# Reshaping a minibinder against NusB

A tryptophan on one of the target's helices is the landmark of this site, which extends from a helical face to an arginine-rich strand. The target is NusB, a transcription antitermination protein from Gammaproteobacteria, and the binder is a 74-residue minibinder. All structures and changes in binding described here are computed, and none is measured.

Target sequence: MPSGGWLIGIPLNTLIFYFGFRLRRIRTITPMAKSPRGKRTETRRATLQALYQWQITKQDPKDIKFPEAWEFLPMDGNYFRELLREIPNCIAQLDTQLAPILDRPMNQINPVERAILWIGAYELIFRPDIPRRVAINEAVELAKTFGAEQSHKYINGVLDKMAINESIPHRT

Starting binder: MSENFSFSLRDRRGREYRIELRDGEAEVDDEDSDLEVTRVDPDRYEGTLRTDDGVFWFFLSRDRKVVFFFPLLQ

In silico complex, binder last:
């Protein structure tokens, strides 16, 4: 008997007669970690969700209302606001710099991977204080968690090539 | 948590996944999905459910509220 509840879900009993019941997957719950994810890593995960919503709904990421439970994520709030403001404002530049590196047009890339590329490209171009290896590794980890199978290899290759291009000074 | 806690994740196409947490184990009623759950403190869980249509990122808060996000991959 469920004792807690569901706050977003709905009951499952409408799917009661496959071969009798759905087959199940059982996993061991990972114990409490000694070190939680860093604030900037959590910020990038939240930014990915916001940029995904922006692509689907066209609602400005700054106007997206996030669930109350996100107040418990250990994010860097100032960085979160920066990413949600700056990435949409410079999307044309990000796309222009990504396009020659991609193996297909930007609009044919899955929206999850596209948002990951936007975050990574933003950090490589506009955040020189972030070590390039860190920016790339963080984007790869987003792809491993949220992207399609093997997308992390594609993300790594694209951003690695972009980092090489950005190491050559370009003039204002 | 005393014994069982169950909730549902619903994608935008209406497909539902029932997740049940028992002491130390998590179960989803779809053998083809890939479920990972971590206890983040004594009363809270965080997890992902990877399906063929996308990945849920979900949180079970201290007051037993479930929050999730589900981006469609295709």
């Amino acid at each position: 008997m469920p004792s807690g509840g569901w706050l977003i879900g709905i009951p499952l009993n409408t799917l009661i007669f496959y071969f009798g019941f759905r087959l199940r997957r059982i996993r061991t719950i990972t114990p409490m970690a000694k070190s939680p994810r860093g604030k900037r890593t959590e910020t990038r995960r939240a930014t990915l969700q916001a940029l995904y919503q922006w692509q689907i709904t066209k609602q400005d990421p700054k106007d997206i209302k996030f669930p109350e439970a996100w107040e418990f994520l250990p994010m860097d709030g100032n960085y979160f606001r920066e990413l949600l403001r700056e990435i949409p404002n410079c999307i044309a530049q990000l796309d222009t710099q990504l396009a020659p590196i991609l193996d297909r047009p930007m609009n044919q890339i899955n929206p999850v991977e596209r948002a990951i590329l936007w975050i990574g490209a933003y950090e490589l171009i506009f955040r020189p204080d972030i070590p390039r290896r860190v920016a790339i590794n963080e984007a790869v980890e987003l792809a491993k968690t949220f992207g399609a199978e093997q997308s992390h290899k594609y993300i790594n290759g694209v951003l690695d090539k972009m980092a090489i291009n950005e190491s050559i000074p370009h003039r204002t | 948590m005393s014994e069982n806690f169950s909730f549902s994740l619903r994608d935008r196409r209406g497909r539902e996944y029932r997740i049940e947490l028992r002491d130390g184990e998590a179960e989803v009623d779809d053998e083809d999905s890939d479920l990972e759950v971590t206890r983040v403190d004594p009363d809270r869980y965080e997890g992902t459910l990877r399906t063929d249509d996308g990945v849920f990122w979900f949180f079970l808060s201290r007051d037993r509220k479930v929050v999730f996000f589900f981006p469609l991959l295709q």

In the starting model, binder strands 3 and 4 pair with the target's backbone between R25 and M32, while strands 5 to 7 face its helices. Each trial makes its substitutions on the running best, initially the starting binder.

## Trial 1: A26->E

Carrying A26->E, the binder is predicted to bind far worse than the running best. Binder A26, in strand 3, forms a backbone hydrogen bond with target R27 and rests against target I29. The glutamate variant cannot be placed reliably, perhaps because a long, charged side chain does not fit beside that isoleucine.

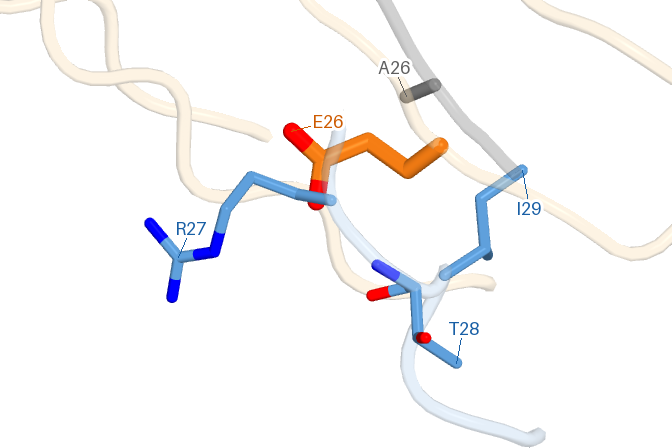
A26->E laid onto the earlier pose near target R27, T28 and I29, with the old side chain gray, the new one orange and target residues blue. Each close-up shows one of several predicted models, with close polar atoms joined by dashes; the description keeps to bonds found in a majority of the models.

## Trial 2: E46->Y

Binding is modelled for E46->Y, which helps greatly. Binder E46, in strand 5, forms salt bridges with target R37 and R45 but lies near the like-charged target E42. Tyrosine gives up those bridges, hydrogen-bonds to E42 and touches target L73. The pose shifts, bringing binder T38 and V40 against target M32. Replacing repulsion with a hydrogen bond and ring contact plausibly explains the gain. This variant becomes the running best.

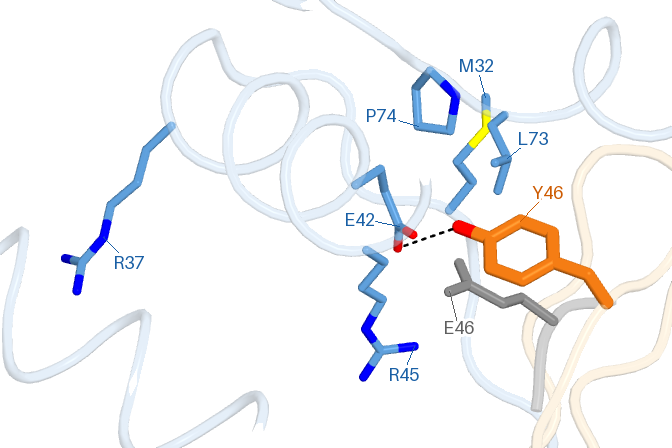
E46->Y among target M32, R37, E42, R45, L73 and P74.

## Trial 3: F59->A/F70->W

The binder bearing F59->A/F70->W is expected to engage the target far less tightly than the running best does. Binder F59, in strand 6, covers target A69, W70 and L73, while binder F70, in strand 7, nestles among target Q49, Y52, V112 and F146. No dependable complex emerges. Removing one ring may leave a cavity and enlarging the other may cause crowding, but the effects cannot be separated.

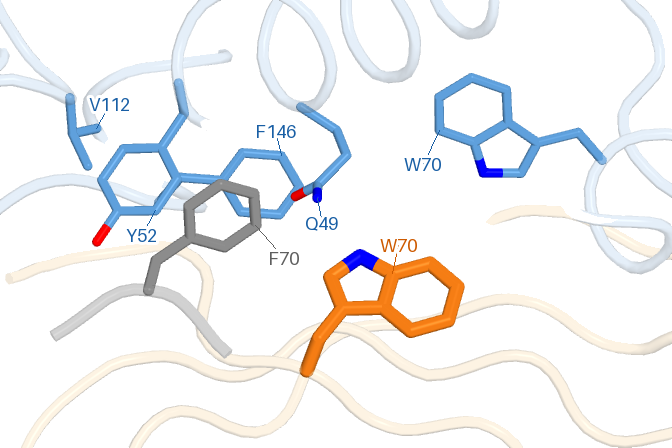
F70->W laid onto the earlier pose near target Q49, Y52, W70, V112 and F146.

## Trial 4: E31->P

The predicted affinity of the E31->P variant, set against the running best, comes out about even. In this binder loop, proline retains the contact with target L23 and the backbone hydrogen bond to target R25, although the backbone bond to L23 disappears. The glutamate's charge seems dispensable. The running best is unchanged.

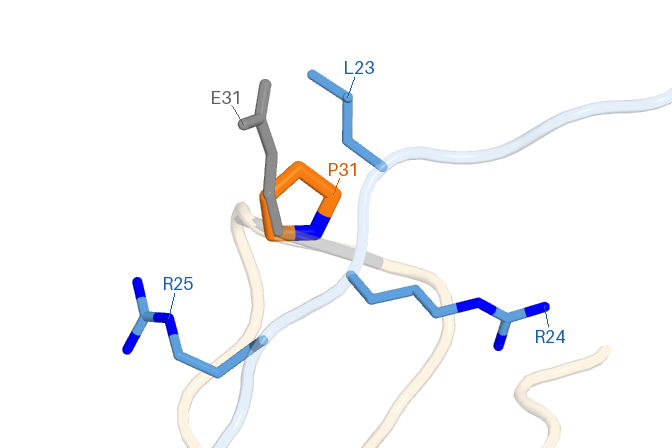
E31->P beside target L23, R24 and R25.

## Trial 5: V37->S

Model output for V37->S: severely impaired binding. Binder V37, in strand 4, leans on target I29 and hydrogen-bonds through its backbone to target T30. With serine, the pose changes and this position has no lasting target contact. Valine's branched, nonpolar side chain probably holds the strand pairing in place.

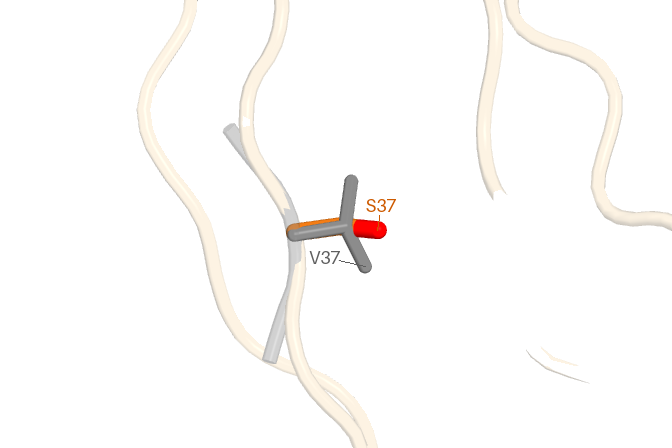
V37->S with the old binder laid onto the new pose and no target residue near enough to draw.

## Trial 6: F69->H

For F69->H, the computed call is better binding. Binder F69, in strand 7, has moved off its original partners and now only grazes target Y52, as does histidine. Elsewhere, binder T38 gains a hydrogen bond to target R37 and binder V40 reaches target F72. The local contacts do not explain the improvement, which may be indirect. H69 joins Y46 in the running best.

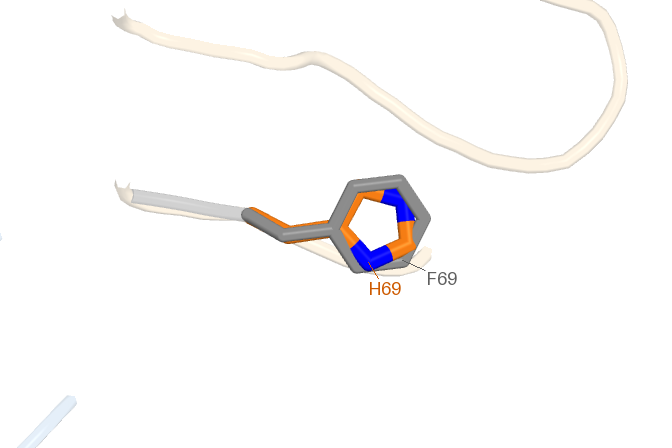
F69->H, with no target residue near enough to draw.

## Trial 7: V66->H/L72->F

Carrying V66->H/L72->F, the binder is predicted to bind better than the running best. Binder position 66, in strand 7, touches target A69 with either side chain. In the binder's terminal loop, the new F72 keeps leucine's contacts with target G147 and A148 and adds a backbone hydrogen bond to target N110. A flat ring may suit those small residues, but neither substitution can be credited alone. Both are carried forward.

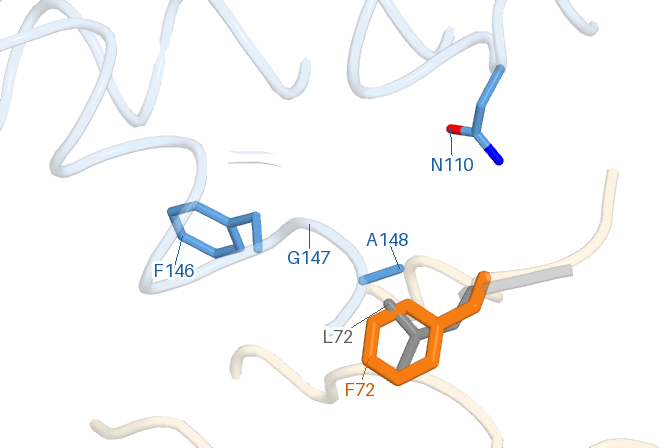
L72->F beside target N110, F146, G147 and A148.

## Trial 8: F59->Y

Binding is modelled for F59->Y, which hurts badly. Binder F59 now lies against target A69, W70, F72 and L73. Tyrosine keeps A69 and L73 but loses the aromatic partners, and neighboring binder rings lose contacts too. This largely nonpolar patch apparently has no comfortable place for a hydroxyl.

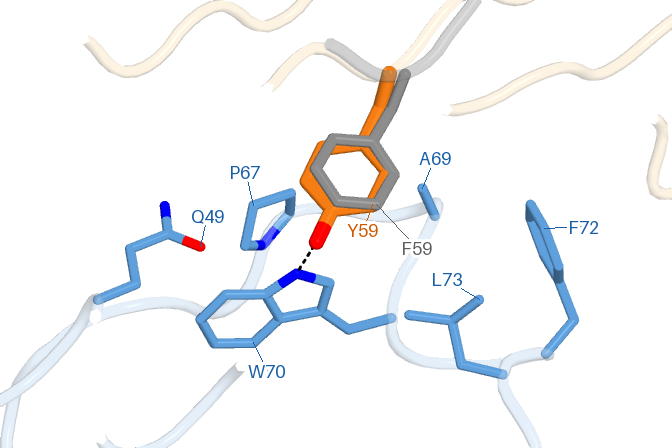
F59->Y among target Q49, P67, A69, W70, F72 and L73.

## Trial 9: F59->L

The binder bearing F59->L is expected to engage the target less tightly than the running best does. Leucine still reaches target A69 and F72 but misses W70 and L73. Being nonpolar seems insufficient here without the breadth of the ring.

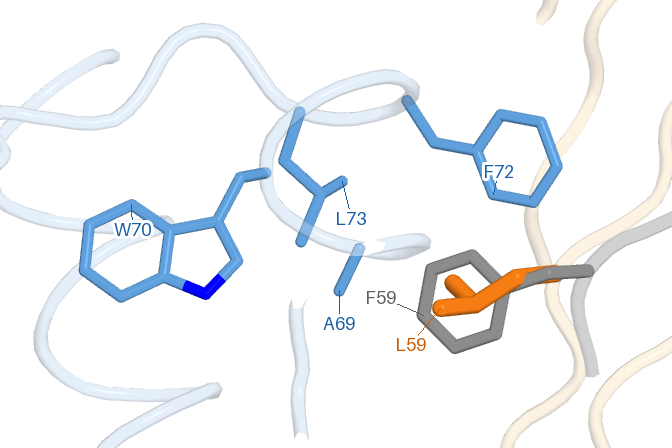
F59->L beside target A69, W70, F72 and L73.

## Trial 10: A26->T/R64->H

The predicted affinity of the A26->T/R64->H variant comes out behind the running best. Binder T26 only brushes the target strand, losing alanine's backbone bond to R27 and contact with I29. The pose shifts, and binder G24, E25 and E27 also lose contacts. In binder strand 7, H64 gives up arginine's salt bridge to target E68. Crowding at position 26 would fit trial 1, though either substitution could contribute.

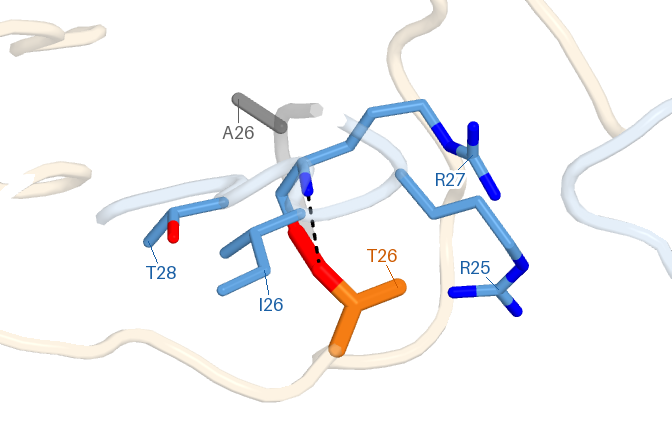
A26->T near target R25, I26, R27 and T28, with the old binder laid onto the new pose.

## Trial 11: E31->Y

Model output for E31->Y: impaired binding. Tyrosine preserves the binder loop's contacts with target L23 and R25, and even restores a backbone hydrogen bond to L23. These contacts do not account for the decline.

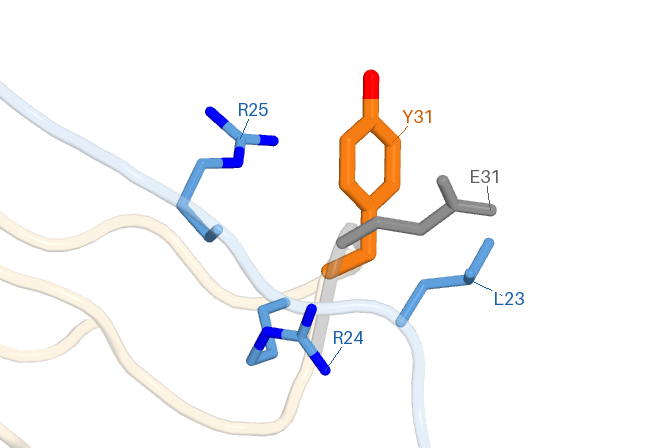
E31->Y beside target L23, R24 and R25.

## Trial 12: W57->I/F68->T

For W57->I/F68->T, the computed call is far worse binding. Binder W57, in strand 6, spans target R45, A46, W70, L73 and F146, whereas isoleucine reaches only Q49 and F146. Binder F68, in strand 7, covers target Q49, A69 and W70, whereas threonine scarcely meets Q49. Both positions lose target W70, so reduced aromatic coverage is a likely cause, though their shares are unknown.

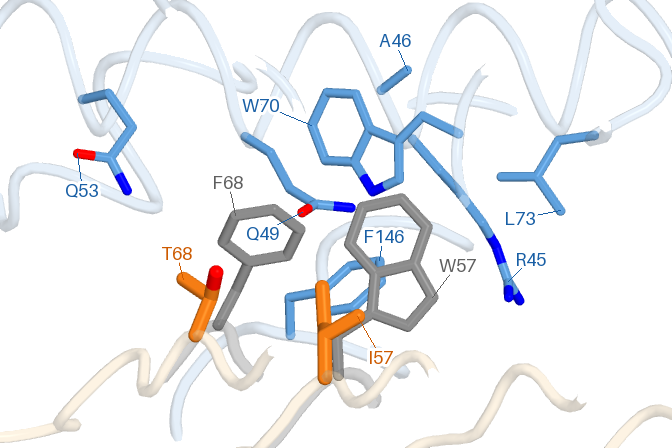
W57->I/F68->T among target R45, A46, Q49, Q53, W70, L73 and F146.

## Trial 13: E27->V/R64->Y

Carrying E27->V/R64->Y, the binder is predicted to bind much like the running best. In binder strand 3, V27 stays against target R24 and I26 but loses the salt bridge to R24. Binder Y64 trades the salt bridge with target E68 for contacts with target E68, A69 and F72, plus a hydrogen bond to A69's backbone. Either the bridges matter little or the gains offset the losses. Neither substitution is kept.

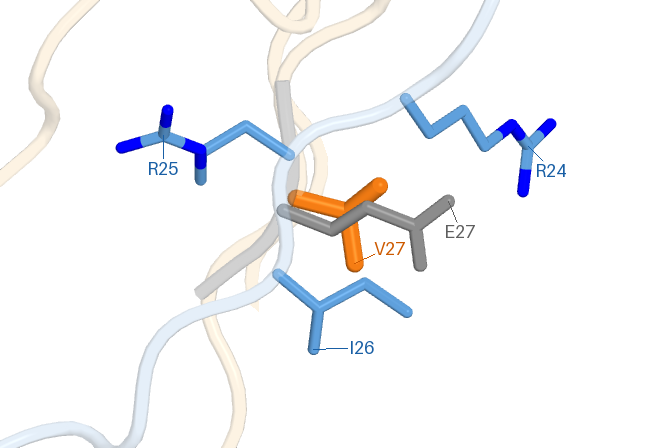
E27->V beside target R24, R25 and I26.

## Trial 14: Y45->F

Binding is modelled for Y45->F, which hurts. Either ring at this position in binder strand 5 touches target I29. Farther away, binder R64 loses its salt bridge and binder F68 leaves target Q49 and W70. The hydroxyl may help position the binder, but no direct contact shows why.

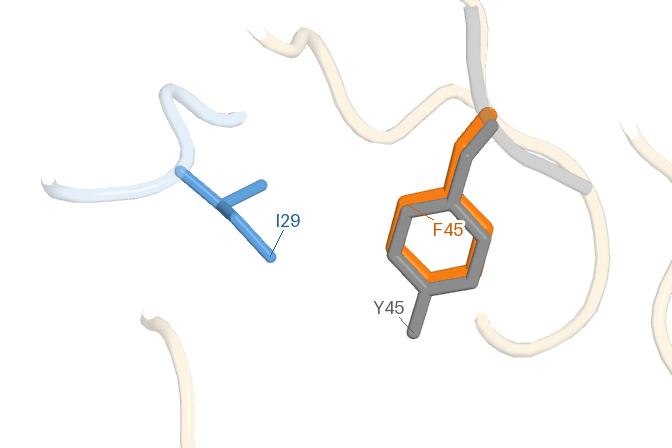
Y45->F beside target I29.

## Trial 15: F68->V

The binder bearing F68->V is expected to engage the target less tightly than the running best does. Valine loses target Q49 and W70 and only skims A69, while binder F70 slips away from target Y52 and V112. In keeping with trial 12, the ring at position 68 appears to cover the target and steady its neighbor.

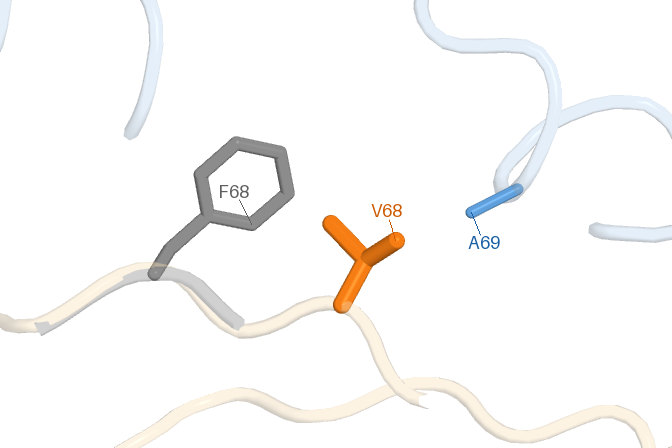
F68->V near target A69, with the old binder laid onto the new pose.

## Trial 16: F59->N

The predicted affinity of the F59->N variant comes out behind the running best. Asparagine retains only target W70, and binder F68 loses its own contact with that residue. A short, polar amide is probably a poor match for this patch.

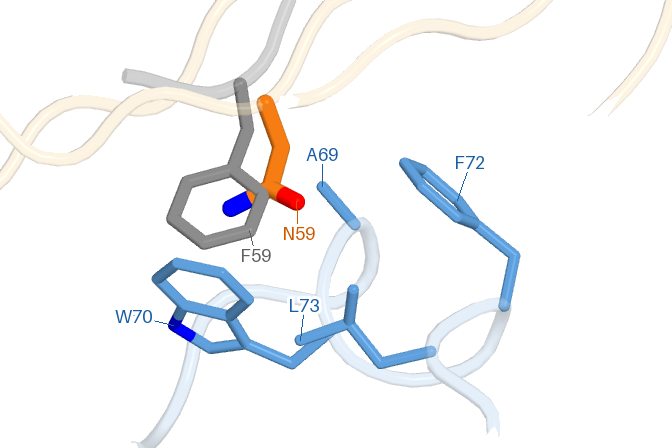
F59->N beside target A69, W70, F72 and L73.

## Trial 17: E25->L/F59->A

Model output for E25->L/F59->A: impaired binding. Binder position 25, in strand 3, touches target I26 before and after, while binder A59 reaches only target F72. The other results at position 59 point to the missing ring, although E25->L is never tested alone.

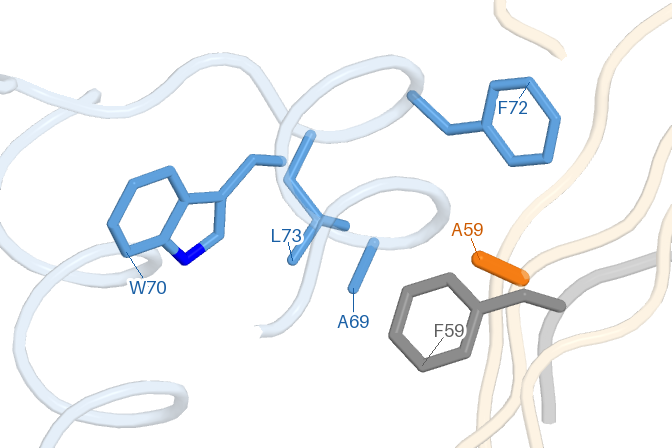
F59->A beside target A69, W70, F72 and L73.

## The resulting binder

The overall best is the trial 7 design, carrying E46->Y/V66->H/F69->H/L72->F. It has a confidently modelled interface and is predicted to bind far better than the starting binder.

Final binder: MSENFSFSLRDRRGREYRIELRDGEAEVDDEDSDLEVTRVDPDRYYGTLRTDDGVFWFFLSRDRKHVFHFPFLQ

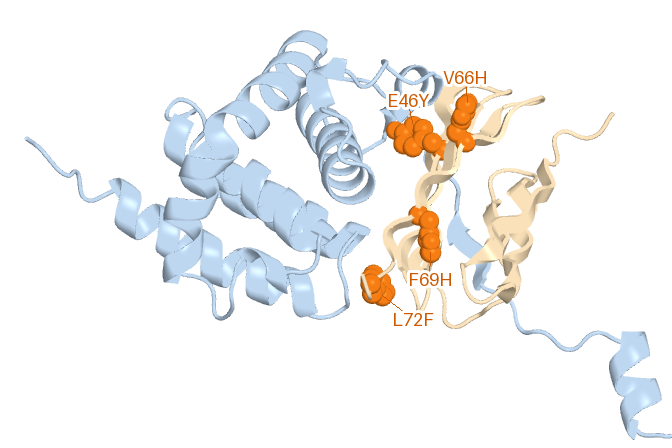
The final complex, with the target pale blue, the binder pale orange and side chains that differ from the start as orange spheres.

## What this target wants

On the helical face, the predictions favor aromatic coverage. Binder W57, F59 and F68 surround target W70, and binder F70 sits by target Y52, V112 and F146. The evidence is clearest for phenylalanine at 59 and 68, since W57 and F70 are changed only in pairs. Near target E42, the predictions favor tyrosine at binder position 46 over glutamate, despite the lost salt bridges. They also favor histidine at binder position 69, for unclear reasons, and binder H66 and F72 together.

Along the target strand, they favor intact backbone pairing, with a small alanine at binder position 26, a nonpolar valine at 37 and tyrosine at 45, all against target I29. Binder D29 and D34 supply salt bridges to the nearby arginines, though neither is tested.

The changes they disfavor are added bulk or charge at binder position 26, serine at 37, tyrosine at 31, removal of the hydroxyl at 45, addition of one at 59, and shrinking the rings around target W70.